# Fitting a nanobody to a helical face of the mini-circle protein

A surface that mixes greasy side chains with charged ones poses two problems: a binder has to cover the nonpolar patch closely, and it has to accommodate the charges it pulls away from water. The site on this target, a mini-circle protein from the Terrabacteria group, was of that kind, with helices presenting leucine, methionine and tyrosine alongside arginine and aspartate.

Target sequence: MAATLADLGDDLANRRPDLPGANSAYVIVTHCLGVMEFWGGHVIADRAITRDRDAEFVAHGPVADLISRVRVQRTRLDADLASYDGAAPPRGSLDGRRREGDEEFTRTQGGVLMHIYEELAQHRGHLDLTADLVRKEHP

Starting nanobody (VHH): QVQLQESGGGLVQAGGSLRLSCAASGNISSILIIGWYRQAPGKEREFVAAIFRNGVTIYADSVKGRFTISRDNAKNTVYLQMNSLKPEDTAVYYCASDLRGYWGQGTQVTVSS

Folding the sequences together gives this model.
Amino acid sequence: MAATLADLGDDLANRRPDLPGANSAYVIVTHCLGVMEFWGGHVIADRAITRDRDAEFVAHGPVADLISRVRVQRTRLDADLASYDGAAPPRGSLDGRRREGDEEFTRTQGGVLMHIYEELAQHRGHLDLTADLVRKEHP
Amino acid sequence: QVQLQESGGGLVQAGGSLRLSCAASGNISSILIIGWYRQAPGKEREFVAAIFRNGVTIYADSVKGRFTISRDNAKNTVYLQMNSLKPEDTAVYYCASDLRGYWGQGTQVTVSS
């Protein structure tokens, strides 16, 4: 993620590809940070967090600031997983709490961590394609 | 530019064991996630196991309890220990860093009945 942002630079990282509903590279990476903060921080580790998911989809700014946030979030994920037990229930998400049909994978910390992995893998593919499109549109 | 190289594949009888290696050209401790994938003939590539930088592991349901992923930072290598092998584990096995879709040649594992 950081290398892709650095290669794009401030201008291209904040451009949306010329496709309906497309997100910029800056938005995609900002969303990945939110995924790790919520599922790793709140749900697995029961850490107090603040997340504005809607704000992620309009995010923009200097690439250097976002790269710094990526490095911080990766270190946070290391700490959030320090007491990880894949068979145990999530610490932050309690019974009866439902978010967007997430009931099955939230039964265990293992299910939640698999969800984090799948989200990051999916959005990595989105990021790479988006980077290729904006480079091609703005040589 | 961390390059990953798979090795350790071979022919093994059902119920046997095999250990795959994923050797890195650069510092493996800087990589957030290293994963193993496999692709059998005529099938799509599937996730097998992953190890996070802090040592936490995740496994596909089909290999839980039989396969163990581990990391040796001193040797710059990730291992996949495969026990109780079945014919359905026959595939080309690939390792990848930081969720990248870049694939090498992989290492062939063949489990005979």

All structures and binding effects here were computed, and experiments would be needed to confirm them. Numbering is sequential along each chain and follows no antibody scheme. Each trial modified the current lead, initially the starting nanobody.

## Trial 1: Phe52→Met

After Phe52→Met, the binder showed a large predicted loss in affinity relative to the current lead. Phe52, in CDR2, had rested against the target's Leu77, Leu81 and Leu113. The variant could not be placed reliably, but a flexible methionine plausibly covered that leucine cluster less well than a rigid ring.

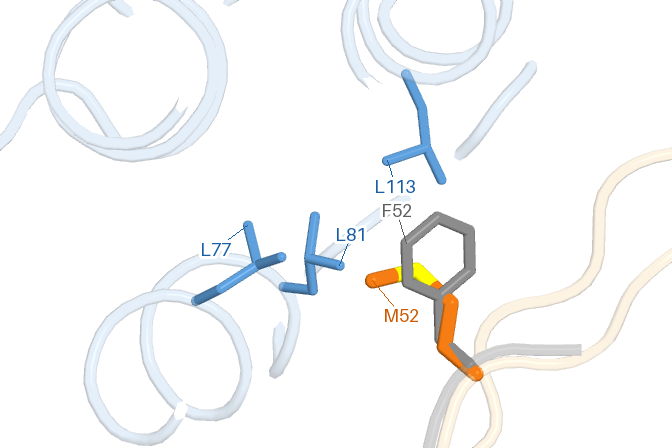
Phe52→Met overlaid on the earlier pose, with the old side chain gray, the new one orange, and target Leu77, Leu81 and Leu113 blue. Here and below, any dashes link polar atoms that lie close in one sampled model; the discussion ignores those that don't recur across predictions.

## Trial 2: Phe52→Tyr and Asp98→Pro

Modelled binding under Phe52→Tyr and Asp98→Pro was severely impaired, and no dependable complex emerged. Tyrosine added a hydroxyl to a ring that had faced leucines, while proline removed the CDR3 carboxylate that had formed a salt bridge with target Arg74. Either swap could have been responsible.

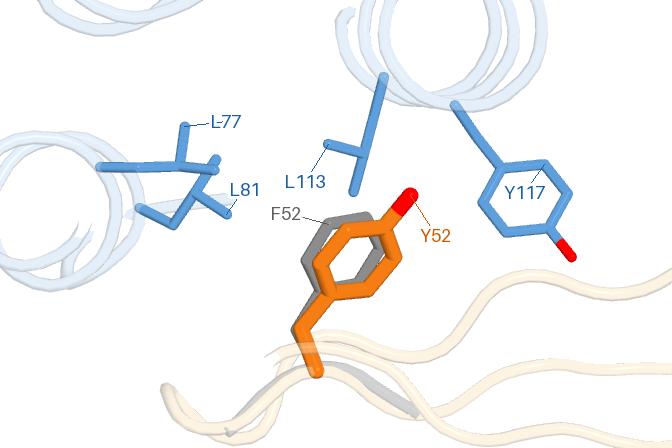
Phe52→Tyr overlaid on the earlier pose, near target Leu77, Leu81, Leu113 and Tyr117.

## Trial 3: Ile58→Tyr and Tyr59→Phe

Given Ile58→Tyr and Tyr59→Phe, the variant was expected to fall far short of the current lead. In CDR2, Ile58 had nestled against target Leu113, Met114 and Tyr117, whereas Tyr59 only grazed Met114. Crowding at position 58 seemed the likelier problem, although the swaps were not separated and the new geometry was uncertain.

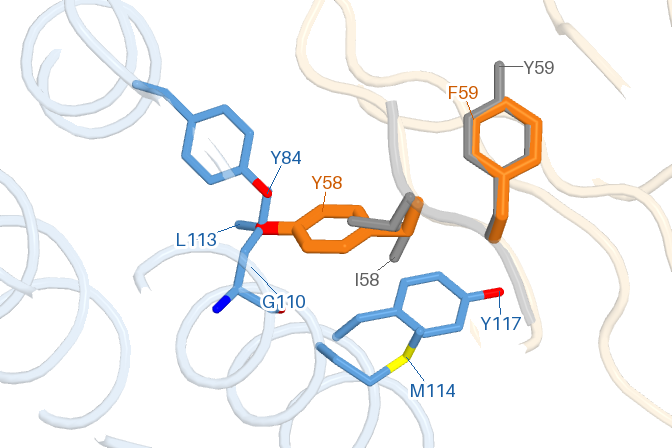
Ile58→Tyr and Tyr59→Phe on the earlier pose, with target Leu113, Met114 and Tyr117.

## Trial 4: Val56→Phe

In the Val56→Phe variant, predicted recognition of the target was much poorer than in the current lead. Val56 of CDR2 had leaned on Tyr84 in a target loop. No convincing arrangement was found for the variant, perhaps because a space suited to valine could not hold a phenyl ring.

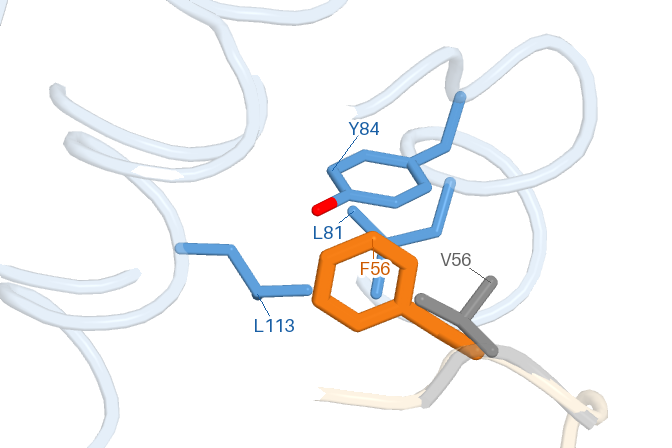
Val56→Phe on the earlier pose, beside target Leu81, Tyr84 and Leu113.

## Trial 5: Ile34→Met and Arg53→Lys

With Ile34→Met and Arg53→Lys, computed affinity appeared far lower than the current lead's. Ile34 in CDR1 had made no lasting target contact, while Arg53 in CDR2 had formed a salt bridge with target Asp78. Lysine kept the charge but lacked arginine's reach and flat hydrogen-bonding group. Methionine might also have disturbed the nanobody's own packing, and no reliable structure was available to check either idea.

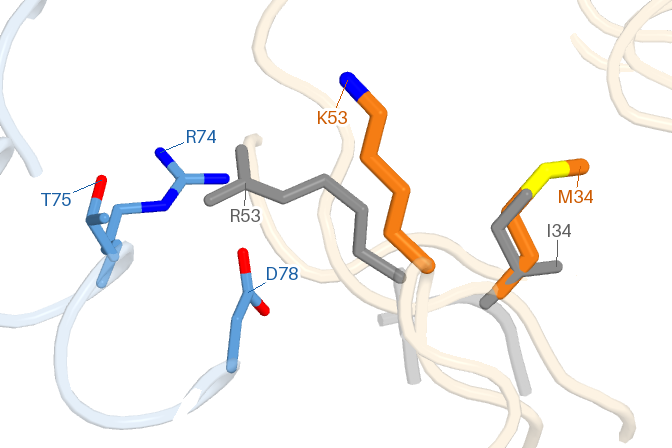
Arg53→Lys and Ile34→Met on the earlier pose, with target Arg74, Thr75 and Asp78.

## Trial 6: Arg53→Pro

Arg53→Pro produced much looser predicted binding than the current lead, with no clear docking geometry. Proline relieved a like-charge approach to target Arg74, but it could not pair with target Asp78, and its ring may have strained CDR2.

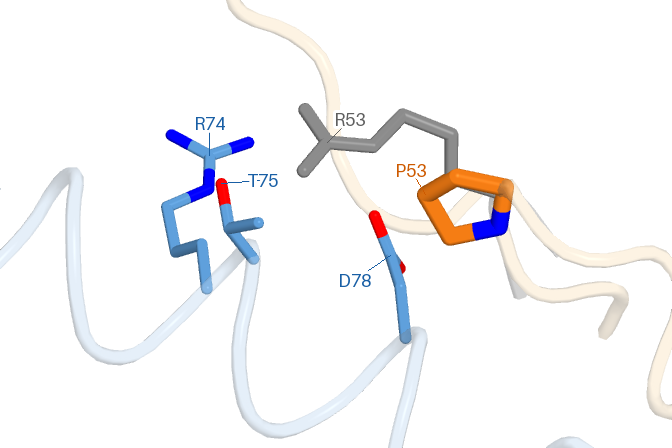
Arg53→Pro on the earlier pose, near target Arg74, Thr75 and Asp78.

## Trial 7: Ala50→Trp and Thr57→Trp

After Ala50→Trp and Thr57→Trp, both in CDR2, predicted affinity dropped sharply relative to the current lead. Ala50 had sat against target Tyr117, and Thr57 had no consistent partner on the target. The variant's placement was doubtful, but an indole probably would not fit where a methyl group already reached the target. A cost at position 57 could not be excluded.

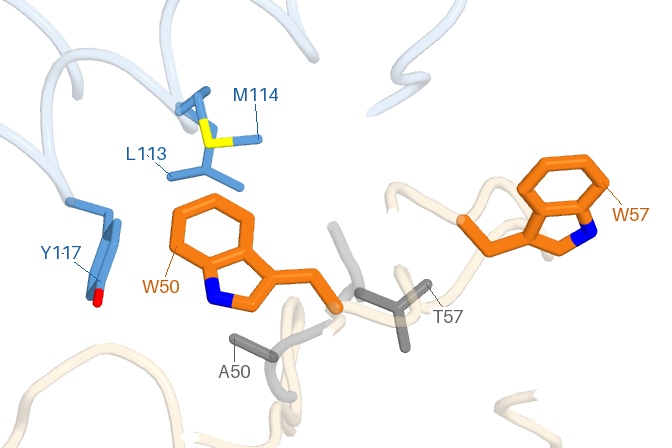
Ala50→Trp and Thr57→Trp with target Leu113, Met114 and Tyr117.

## Trial 8: Asp98→Leu

Under Asp98→Leu, modelled binding was greatly impaired. Leucine could not replace the salt bridge from Asp98 to target Arg74, and no trustworthy complex resulted. This single swap suggested that the nearby positive charge favored an acidic partner over a greasy one.

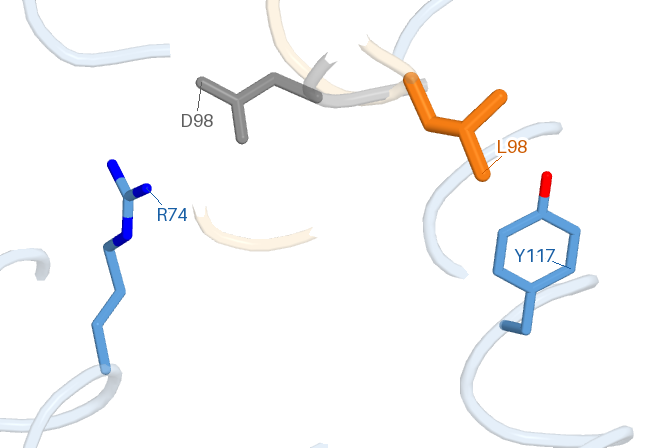
Asp98→Leu on the earlier pose, with target Arg74 and Tyr117.

## Trial 9: Ser30→Thr and Ile31→Trp

Given Ser30→Thr and Ile31→Trp in CDR1, the variant was expected to surpass the current lead by a wide margin, and both swaps were carried forward. Thr30 kept the hydrogen bond that serine's backbone had made to target Arg74. Ile31 had only brushed that arginine, and Trp31 found no stable target contact.

Over in CDR3, Arg100 gained packing against target Ala121, while Leu99 lost its contact with target Tyr117. These changes did not explain so large a gain. Bulkier side chains may have steadied CDR1, but neither swap could be credited alone.

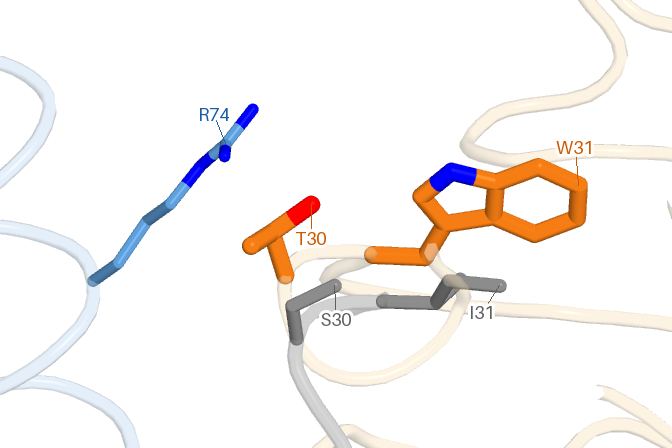
Ser30→Thr and Ile31→Trp with target Arg74.

## Trial 10: Phe52→Met

With Phe52→Met on the new background, predicted recognition was far poorer than in the current lead. The phenyl ring had still lain against target Leu77, Leu81 and Leu113, and methionine again gave no credible complex. The altered CDR1 apparently had not made that ring dispensable.

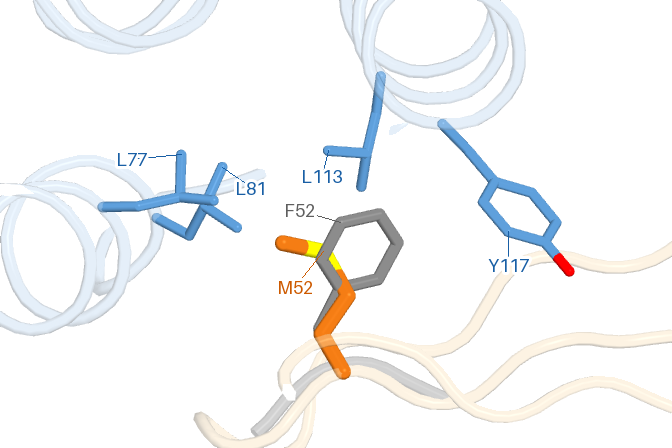
Phe52→Met on the earlier pose, with target Leu77, Leu81, Leu113 and Tyr117.

## Trial 11: Phe52→Leu and Val56→Lys

With Phe52→Leu and Val56→Lys, computed affinity seemed much lower than the current lead's, and the binding mode was unresolved. Leucine offered less surface to the target's leucine cluster, while lysine put a charge where valine had met target Tyr84. Either could have weakened the nonpolar fit of CDR2.

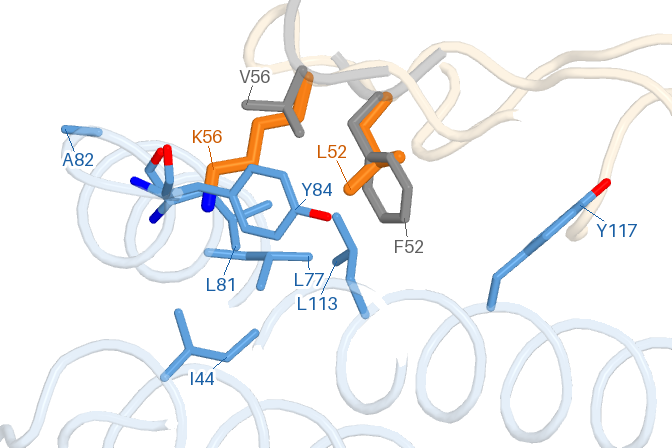
Phe52→Leu and Val56→Lys on the earlier pose, around target Leu77, Leu81, Tyr84 and Leu113.

## Trial 12: Arg53→Met

Arg53→Met produced far looser modelled binding than the current lead. The salt bridge to target Asp78 disappeared, and methionine merely skimmed target Arg74. The binder's Leu32 and Asn54 also lost their packing against target Leu77 and Asp78, respectively. Together with the proline result, this suggested that arginine helped seat the surrounding loops.

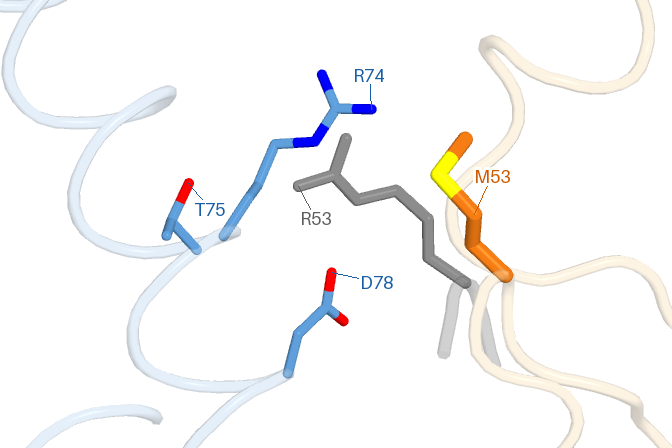
Arg53→Met with target Arg74, Thr75 and Asp78.

## Trial 13: Leu32→His

After Leu32→His, the binder showed a steep predicted loss in affinity against the current lead. Leu32 of CDR1 had been tucked against target Arg74 and Leu77. The variant's orientation was uncertain, but a polar imidazole was probably a poor match for leucine and the hydrocarbon stem of arginine.

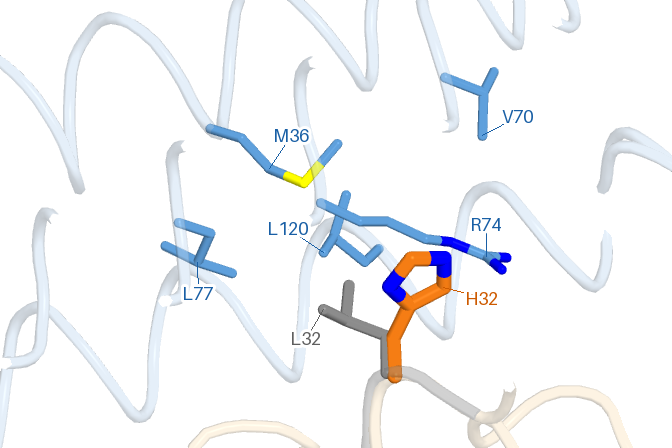
Leu32→His on the earlier pose, near target Met36, Arg74, Leu77 and Leu120.

## Trial 14: Leu99→Arg

Under Leu99→Arg, predicted binding was heavily impaired. Leu99 of CDR3 had lain against target Leu120 and Arg124, whereas the new arginine ended up near the like charge of target Arg74.

The binder's Ala96 gained a backbone hydrogen bond to target Tyr117, but framework Tyr37 lost its own bond to that residue. Binder Asn54 also lost both its packing and its hydrogen bond with target Asp78. Trading a nonpolar contact for repulsion apparently shifted the wider interface.

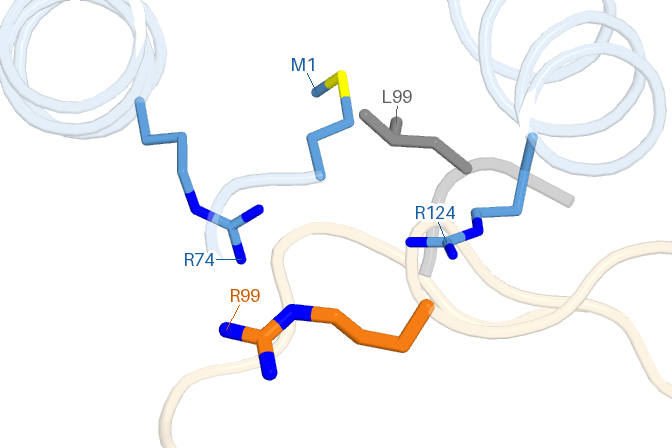
Leu99→Arg, with the old binder overlaid on the new pose, near target Met1, Arg74 and Arg124.

## Trial 15: Ile33→Val

Given Ile33→Val, the variant was expected to bind better than the current lead, and the swap was kept. Valine, one carbon smaller, preserved this CDR1 position's contact with target Tyr117, while binder Arg53 gained packing against target Arg74. The trim may have let the loops settle more closely.

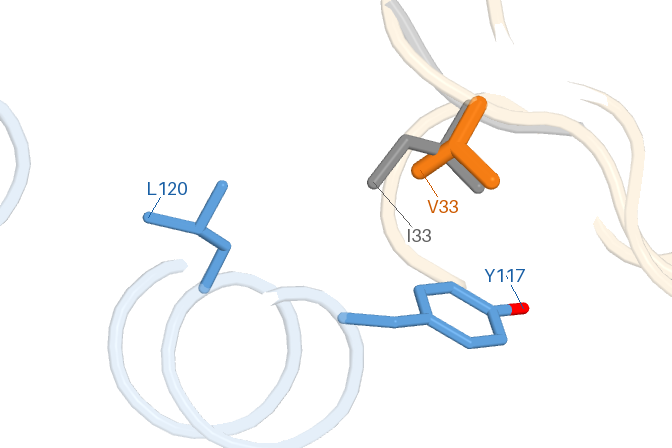
Ile33→Val with target Tyr117 and Leu120.

## The best design and what this target wants

The best design carried Ser30→Thr, Ile31→Trp and Ile33→Val. It was predicted to bind far better than the starting nanobody, through a confidently modelled interface.

Final sequence: QVQLQESGGGLVQAGGSLRLSCAASGNISTWLVIGWYRQAPGKEREFVAAIFRNGVTIYADSVKGRFTISRDNAKNTVYLQMNSLKPEDTAVYYCASDLRGYWGQGTQVTVSS

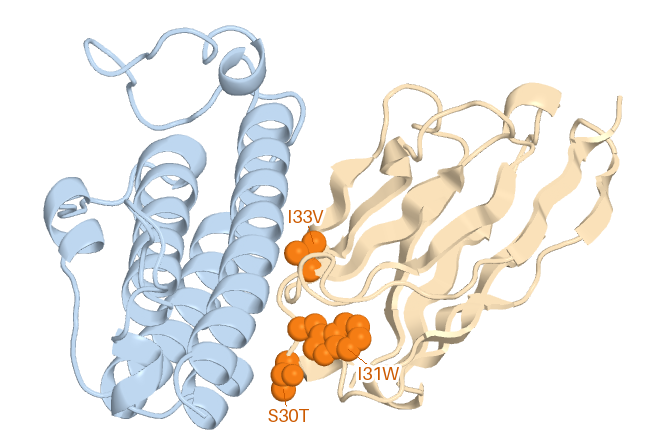
The final complex, with the target pale blue, the binder pale orange and the side chains changed from the start as orange spheres.

The predictions favored a closely fitted nonpolar core. Binder Phe52 covered target Leu77, Leu81 and Leu113, supported by binder Leu32, Val56, Ile58 and Leu99. Target Tyr117 was met by the binder's compact Val33 and Ala50, the framework ring of Phe47, and a hydrogen bond from Tyr37.

Among the binder's polar residues, they favored Arg53 opposite target Asp78, with Asn54 bonding alongside. Aspartate was preferred to leucine at position 98, although in the final model it made a backbone hydrogen bond to target Arg124 instead of its original salt bridge. Thr30 and Trp31 were favored as a pair, for unclear reasons.

The predictions argued against replacing Phe52 or Arg53, putting an aromatic ring at binder position 56, or bringing polarity to positions 32 and 99. Bulky rings at 50 and 58 also looked risky, though they were tested only in paired swaps.